Student: The target is a recombinase family protein from an unclassified Streptomyces, possibly just one domain of it. Its sequence is: MKPLIYGYMRLFSDVTDQQVYATEQEMRRFAQAAGFQLAAVFHDVESGSHEAFYELGVALRRADAHDVVLPSLPHLSTNDVLQDALLDCLEDRFQAQVHVLATPATQDNLSPADKR

The binder is a nanobody, numbered sequentially rather than by an antibody scheme, and it starts as: QVQLQESGGGLVQAGGSLRLSCAASGGLSSAYFIAWFRQAPGKAREFAAGIGNSDGRTDYEDSVKGRFTISRDNAKNTMYLQMNSLKPEDTAVYYCAALGDYDFDPEDVPPGLFYWGKGTQVTVSS

Predicted complex (target, then binder):
């Protein structure tokens, strides 16, 4: 029986449906390669919103799961202090290991040429 | 459960100072992030200042940087916002917030990720 992993990502204002799908496929490939079953991907849709992060916490508790995959750390928050606090929450409160994809495909702080 | 109560708001002339306090019923030292947000008339609630628990780093919204100072006193279980050089555009309801220790029972948990205070009104007259 494979351990569960949950995905979490933020839908930045300029992200396309194709980019979202590609990121979810990267999460699925990561899970398969690392021996996890990808149970769900949670999405926060507004800047500064953390409703889906809260739901991720509920899912981790209910499933007794301990693994989360993110496309990159700015998906938690672009505020560095809050970003670190959310990592601490996942690691200390939820006892979850945080995995980050190797290639951040939808990071808005990249130059326009890098987003291609 | 953490209950937060703000105090120290009021009416002040531009250029003046106020100190807001946020008293917590639970331990602020167990919070991962504590912050002040504000909501001006007709606007969304916006981040103003925050402190991370693990390293004590602070962050400020650009429009308040250099004028506002966030701090905490863990022994008194209280967070503060010192507001200097106040401007009319600082007029808002100020809320304290904590990302903290709470149970993730979906039937009993507060809505959303943060615990929020009830707010305190700050009015800066020109």
């Amino acid at each position: 029986m494979k351990p569960l992993i949950y995905g979490y990502m933020r839908l930045f204002s300029d992200v396309t449906d194709q980019q979202v799908y590609a990121t979810e496929q990267e999460m699925r490939r990561f899970a398969q390669a690392a021996g996890f079953q990808l149970a769900a991907v949670f999405h926060d849709v507004e800047s500064g919103s953390h409703e889906a992060f809260y739901e991720l916490g509920v899912a981790l508790r209910r499933a007794d799961a301990h693994d989360v995959v993110l496309p990159s750390l700015p998906h938690l928050s672009t505020n560095d202090v809050l970003q670190d606090a959310l990592l601490d929450c996942l690691e200390d409160r939820f006892q979850a290991q945080v995995h980050v994809l190797a290639t951040p495909a939808t990071q808005d702080n990249l130059s326009p040429a890098d987003k291609r | 459960q953490v209950q937060l109560q703000e105090s120290g708001g009021g009416l002040v002339q531009a250029g003046g100072s106020l100190r807001l306090s946020c008293a917590a019923s639970g331990g602020l030292s167990s919070a991962y992030f504590i912050a002040w947000f504000r909501q001006a008339p007709g606007k969304a609630r916006e981040f103003a200042a925050g402190i991370g628990n693990s390293d004590g780093r602070t962050d400020y919204e650009d429009s308040v940087k250099g004028r506002f100072t966030i701090s905490r006193d863990n022994a008194k279980n209280t967070m503060y916002l010192q507001m200097n050089s106040l401007k009319p555009e600082d007029t808002a309801v100020y809320y304290c917030a904590a990302l903290g220790d709470y149970d993730f029972d979906p039937e009993d948990v507060p809505p959303g990720l943060f615990y929020w205070g009830k707010g305190t009104q700050v009015t800066v007259s020109s």

Where does it sit?

Tutor: On a mostly helical surface, including target residues His50 to Arg61 and Asn79 to Phe94. The structures and binding effects are all evaluated by computer, with nothing measured. Each step mutates the parent sequence, meaning the best design so far.

Student: Pro110, in the binder's CDR3 loop, only grazes target Tyr54. Is Pro110 to Phe an upgrade over the parent sequence?

Tutor: No, it's predicted to be a sideways move. The new ring does rest against Tyr54, but that contact may only offset the loss of proline's stiffness. Pro110 stays.

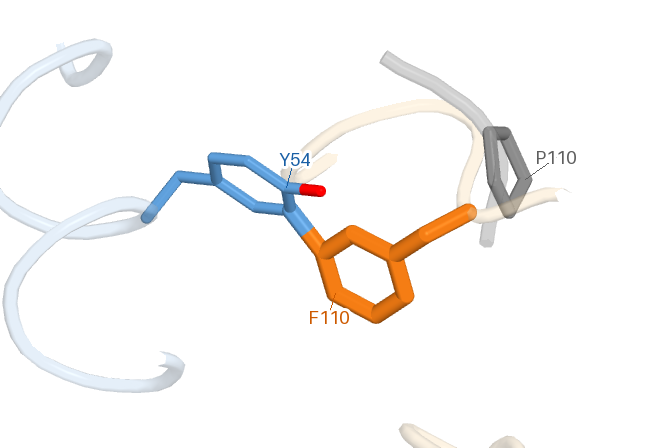
Pro110 to Phe beside target Tyr54, with the old side chain gray, the new one orange and the target blue. Dashes in these pictures mark polar contacts in a single prediction; the text goes by what most predictions agree on, which may be fewer bonds.

Student: Gly112, also in CDR3, just brushes target Tyr54. Would Gly112 to Pro be expected to raise or lower binding?

Tutor: Raise it, most likely. Proline hardly reaches Tyr54 either, so it may help by restricting a flexible backbone. Elsewhere, binder Phe47 meets target Asn79, and binder Tyr32 and Asp59 gain hydrogen bonds, though Tyr32 loses some packing. Pro112 joins the parent sequence.

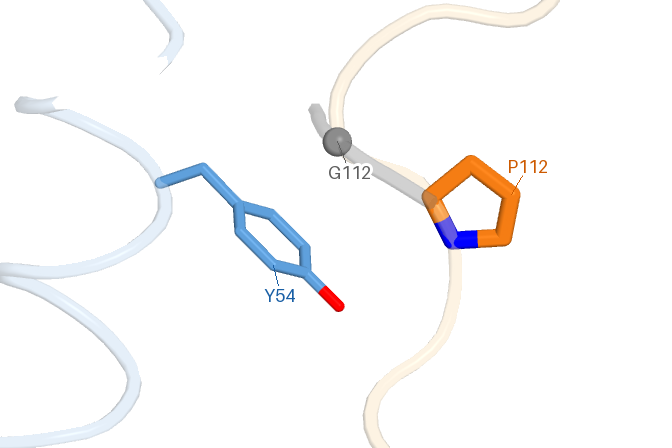
Gly112 to Pro, with target Tyr54.

Student: Asp103 in CDR3 forms a salt bridge with target Arg61 and lies against target Arg93. How would you characterise the impact of Asp103 to Ser on the bound state?

Tutor: It's predicted to be stabilised. Serine gives up the salt bridge and touches Arg93 only lightly, so the contacts don't explain the gain. Perhaps removing a charge between binder Asp101 and Asp105 eases repulsion within the loop. Ser103 is carried forward.

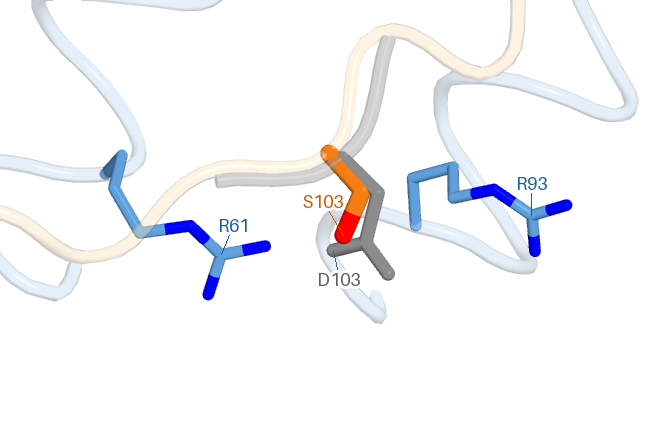
Asp103 to Ser, with target Arg61 and Arg93.

Student: Gly52 in CDR2 makes only faint contact with target Val81. True or false: the Gly52 to Arg variant binds less tightly than the parent sequence.

Tutor: False; it's predicted to bind more tightly. Arginine lies along target Asp84 and Ala85 and forms a salt bridge with target Asp88, which also gains a hydrogen bond from binder Ser54. A long, positive side chain seems well suited to this acidic patch. Arg52 is kept.

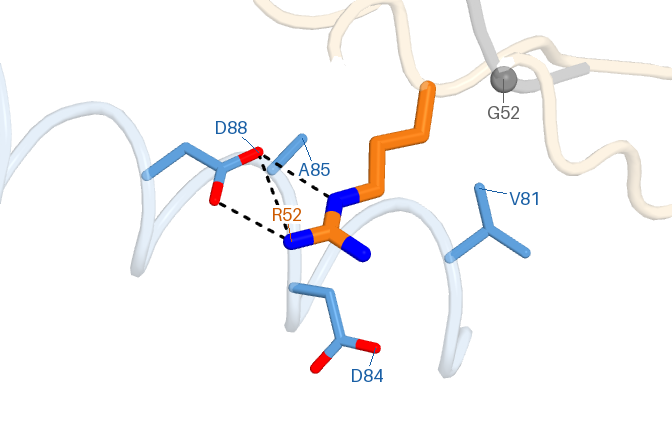
Gly52 to Arg, with target Val81, Asp84, Ala85 and Asp88.

Student: Pro111 in CDR3 scarcely touches target Tyr54. Does Pro111 to Asn render the binder less effective?

Tutor: Yes, far less effective in the prediction. Asparagine's own contact is just as slight, but binder Asp101 and Tyr102 lose hydrogen bonds to target Arg93 and Tyr54, respectively. The proline probably holds the loop in shape for those neighbours, and it stays.

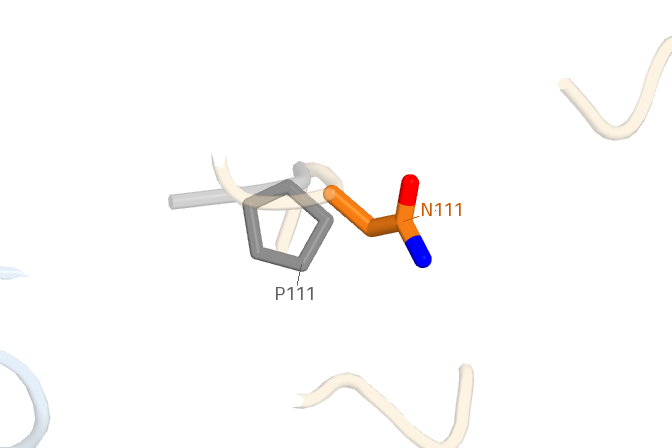
Pro111 to Asn in the binder.

Student: Tyr32 in CDR1 rests on target Ala85, Asp88, Cys89 and Asp92. Is Tyr32 to Arg an upgrade?

Tutor: No, the predictions make it a sideways move. Arginine keeps the Cys89 contact and forms a salt bridge with Asp92, while binder Ser54 loses its hydrogen bond to Asp88. The charge pair seems to roughly repay what is lost. The parent sequence keeps Tyr32.

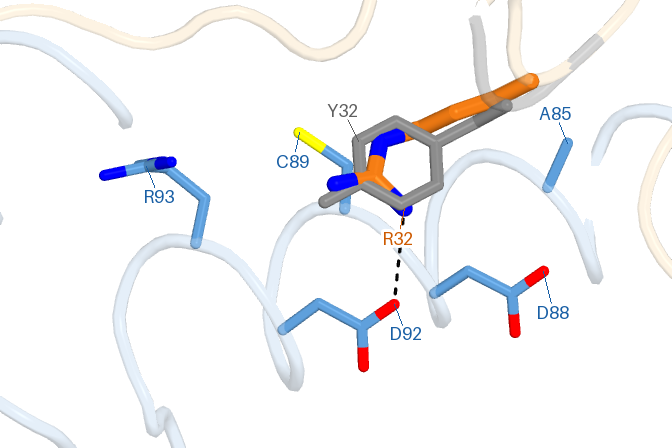
Tyr32 to Arg, with target Ala85, Asp88, Cys89, Asp92 and Arg93.

Student: Pro106 in CDR3 sits against target Arg61 and Arg62, and its backbone hydrogen-bonds to Arg62. Would Pro106 to Lys be expected to raise or lower binding?

Tutor: Lower it, most likely, and by a lot. Lysine finds no lasting contact, and binder Asp101 and Tyr102 lose hydrogen bonds, although binder Asp105 gains a salt bridge with Arg61. A flexible, positive residue beside two arginines probably both loosens the turn and is repelled. Pro106 stays.

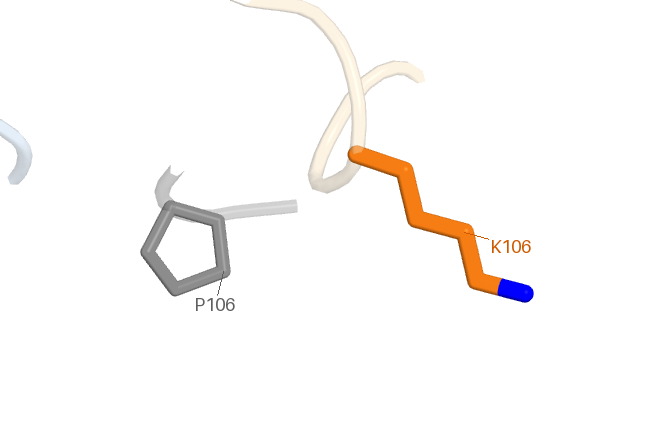
Pro106 to Lys in the binder.

Student: Tyr102 in CDR3 nestles among target Tyr54, Gly57, Cys89 and Phe94, and hydrogen-bonds to the Tyr54 backbone. What does Tyr102 to Trp do to the bound state?

Tutor: It's predicted to be destabilised. Tryptophan touches the same residues but lacks the hydrogen bond. That suggests the pocket favors tyrosine's hydroxyl as well as its ring, so Tyr102 remains.

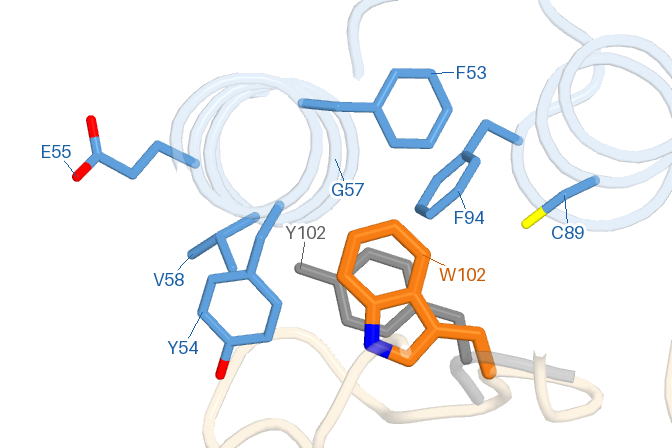
Tyr102 to Trp, with target residues including Tyr54, Gly57, Cys89 and Phe94.

Student: Phe33 in CDR1 covers target Val81, Leu82 and Ala85. True or false: the Phe33 to Val variant binds less tightly.

Tutor: False; predicted binding is roughly equal. Valine reaches only Ala85. Binder Tyr32 gains a hydrogen bond to target Arg93, while binder Asp101 loses its salt bridge there. The large ring appears dispensable, but with no gain, Phe33 stays.

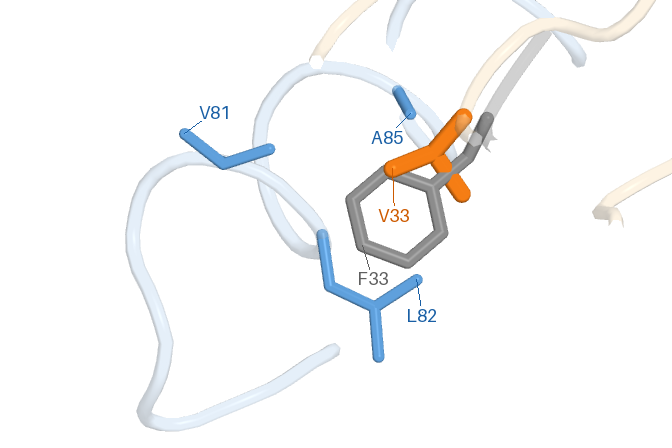
Phe33 to Val, with target Val81, Leu82 and Ala85.

Student: Gly100 in CDR3 has no consistent contact with the target. Does Gly100 to Pro make the binder less effective?

Tutor: Yes, it's predicted to be much less effective. The new residue's backbone hydrogen-bonds to target Arg93, but binder Leu99 shifts from target Leu86 to Cys89, and binder Ser54 lets go of target Asp88. The loop may need a backbone shape that glycine allows and proline forbids. Gly100 is retained.

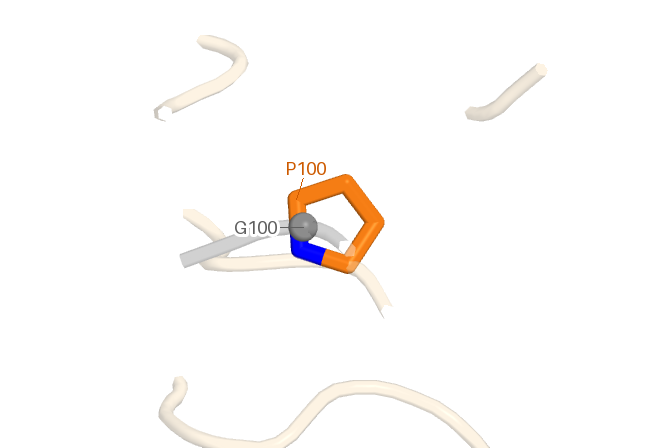
Gly100 to Pro in the binder.

Student: Phe104 in CDR3 presses against target Val58, Arg61 and Phe94, with a backbone hydrogen bond to Arg61. Is Phe104 to Tyr an upgrade?

Tutor: No, it's a large predicted downgrade. Tyrosine holds no stable contact, and binder Asp101 and Tyr102 lose hydrogen bonds too. This largely nonpolar spot probably has no room or partner for the added hydroxyl. Phe104 stays.

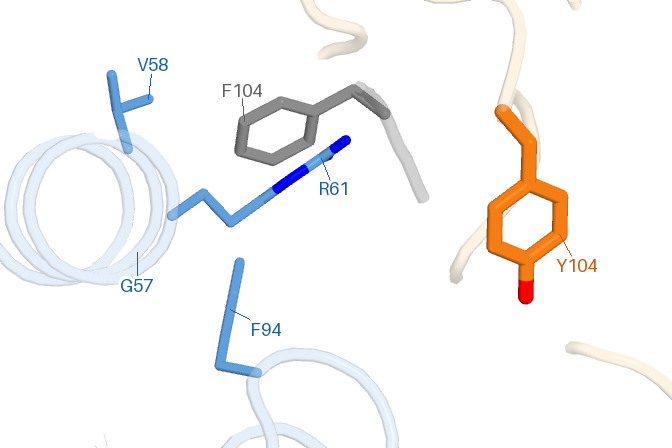
Phe104 to Tyr, with target Gly57, Val58, Arg61 and Phe94.

Student: Arg52 in CDR2 lies along target Asp84 and Ala85 and pairs with target Asp88. Would Arg52 to His be expected to raise or lower binding?

Tutor: Lower it, most likely. Histidine touches target Val81 as well as Asp84 and Ala85, but offers Asp88 a hydrogen bond in place of the salt bridge, and binder Ser54 loses its bond there. Histidine is mostly neutral, so arginine's charge probably matters. Arg52 stays.

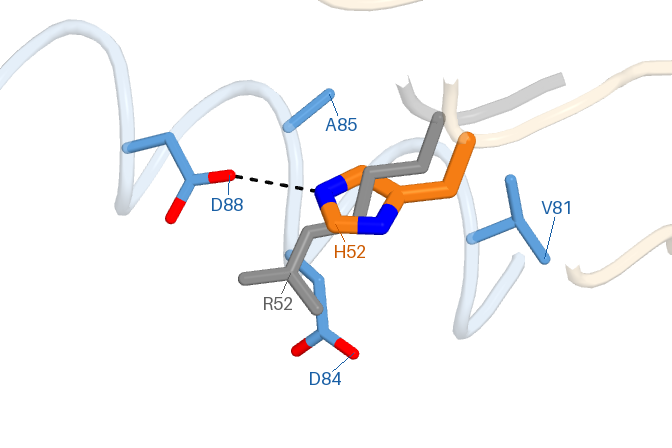
Arg52 to His, with target Val81, Asp84, Ala85 and Asp88.

Student: Asp108 in CDR3 hydrogen-bonds to target Arg62 through its backbone. How does Asp108 to Tyr affect the bound state?

Tutor: It's strongly destabilised in the prediction. Tyrosine makes no persistent contact, and binder Asp101 loses both its hydrogen bond and its salt bridge to target Arg93. Although the original contact uses the backbone, the small acidic side chain may support the turn and suit the positive surroundings. Asp108 is kept.

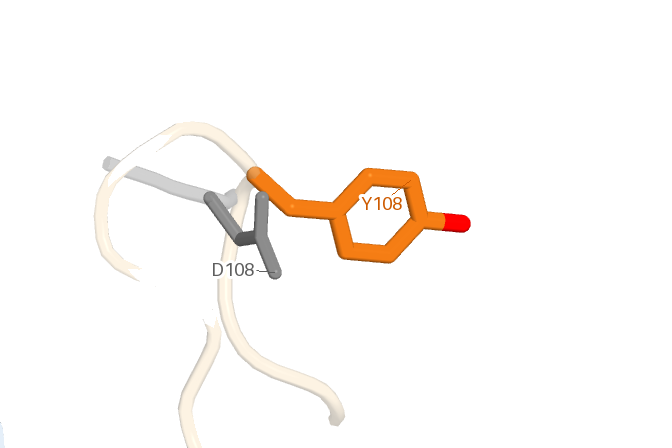
Asp108 to Tyr in the binder.

Student: Back to Tyr102, with its ring in the pocket and its hydrogen bond to target Tyr54. True or false: the Tyr102 to Asp variant binds less tightly.

Tutor: True, it's predicted to bind far less tightly. Aspartate forms salt bridges with target Arg61 and Arg93, but the pocket contacts vanish and binder Asp101 loses its hold on Arg93. Charge pairs apparently can't replace the ring's fit. Tyr102 stays.

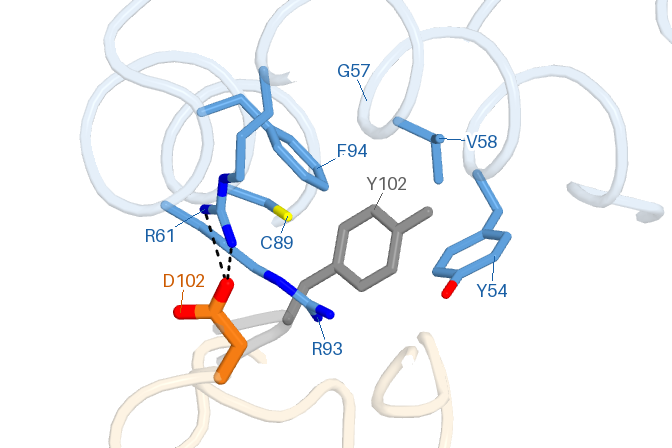
Tyr102 to Asp, with target residues including Tyr54, Arg61, Cys89, Arg93 and Phe94.

Student: That same tyrosine touches target Tyr54, Gly57, Cys89 and Phe94. Does Tyr102 to Ala leave the binder less effective?

Tutor: Yes, far less effective, according to the predictions. Alanine keeps no reliable contact, the binder shifts on the target, and binder Asp101 again loses its bonds to target Arg93. Tryptophan costs less than aspartate or alanine, which suggests that the ring anchors the loop and the hydroxyl refines the fit. Tyr102 is retained.

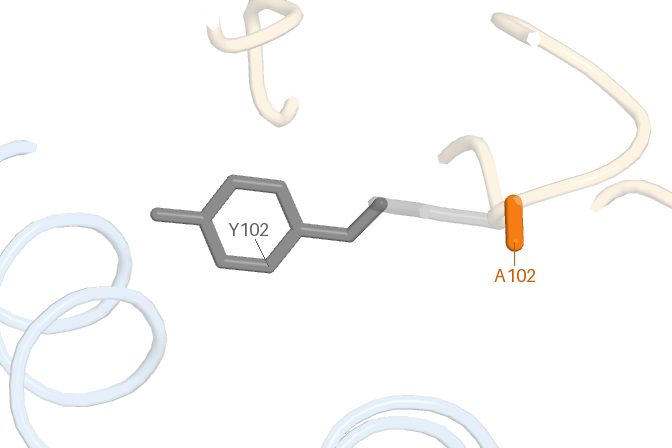
Tyr102 to Ala in the binder.

Student: Which design is best overall?

Tutor: The one combining Gly112 to Pro, Asp103 to Ser and Gly52 to Arg. It's predicted to bind far better than the start, with a confidently modelled interface. Its sequence is: QVQLQESGGGLVQAGGSLRLSCAASGGLSSAYFIAWFRQAPGKAREFAAGIRNSDGRTDYEDSVKGRFTISRDNAKNTMYLQMNSLKPEDTAVYYCAALGDYSFDPEDVPPPLFYWGKGTQVTVSS

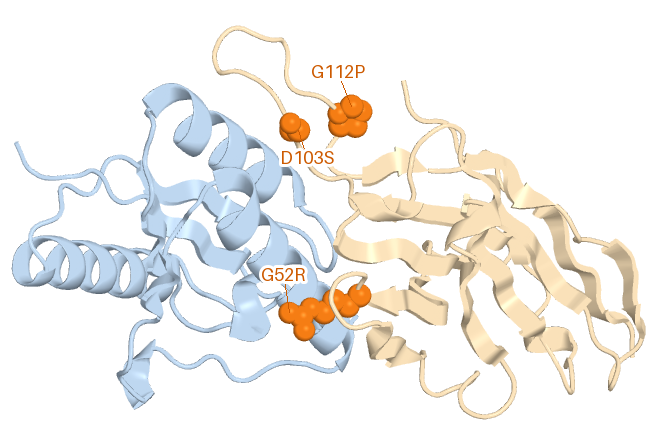
The final complex, with the target pale blue, the binder pale orange and the side chains that differ from the start as orange spheres.

Student: So what does this target want from a binder?

Tutor: The predictions favor an aromatic core in CDR3: tyrosine at 102, filling the pocket by target Tyr54, Gly57, Cys89 and Phe94, and phenylalanine at 104, against target Val58, Arg61 and Phe94. Beside them, binder Asp101 pairs with target Arg93. In CDR2 they favor a long, positive side chain at 52 for target Asp88, alongside binder Arg57, which pairs with target Asp84.

They also favor residues that seem to shape CDR3: glycine at 100, proline at 106, 111 and 112, and aspartate at 108, with serine preferred over aspartate at 103. Binder positions 32, 33 and 110 each tolerate the alternative tried.

What they disfavor is losing the ring or hydroxyl at 102, adding a hydroxyl at 104, weakening the charge at 52, or disturbing the turns of CDR3. An extra contact or salt bridge alone is no sign of better predicted binding, especially when the loop's existing contacts are the price.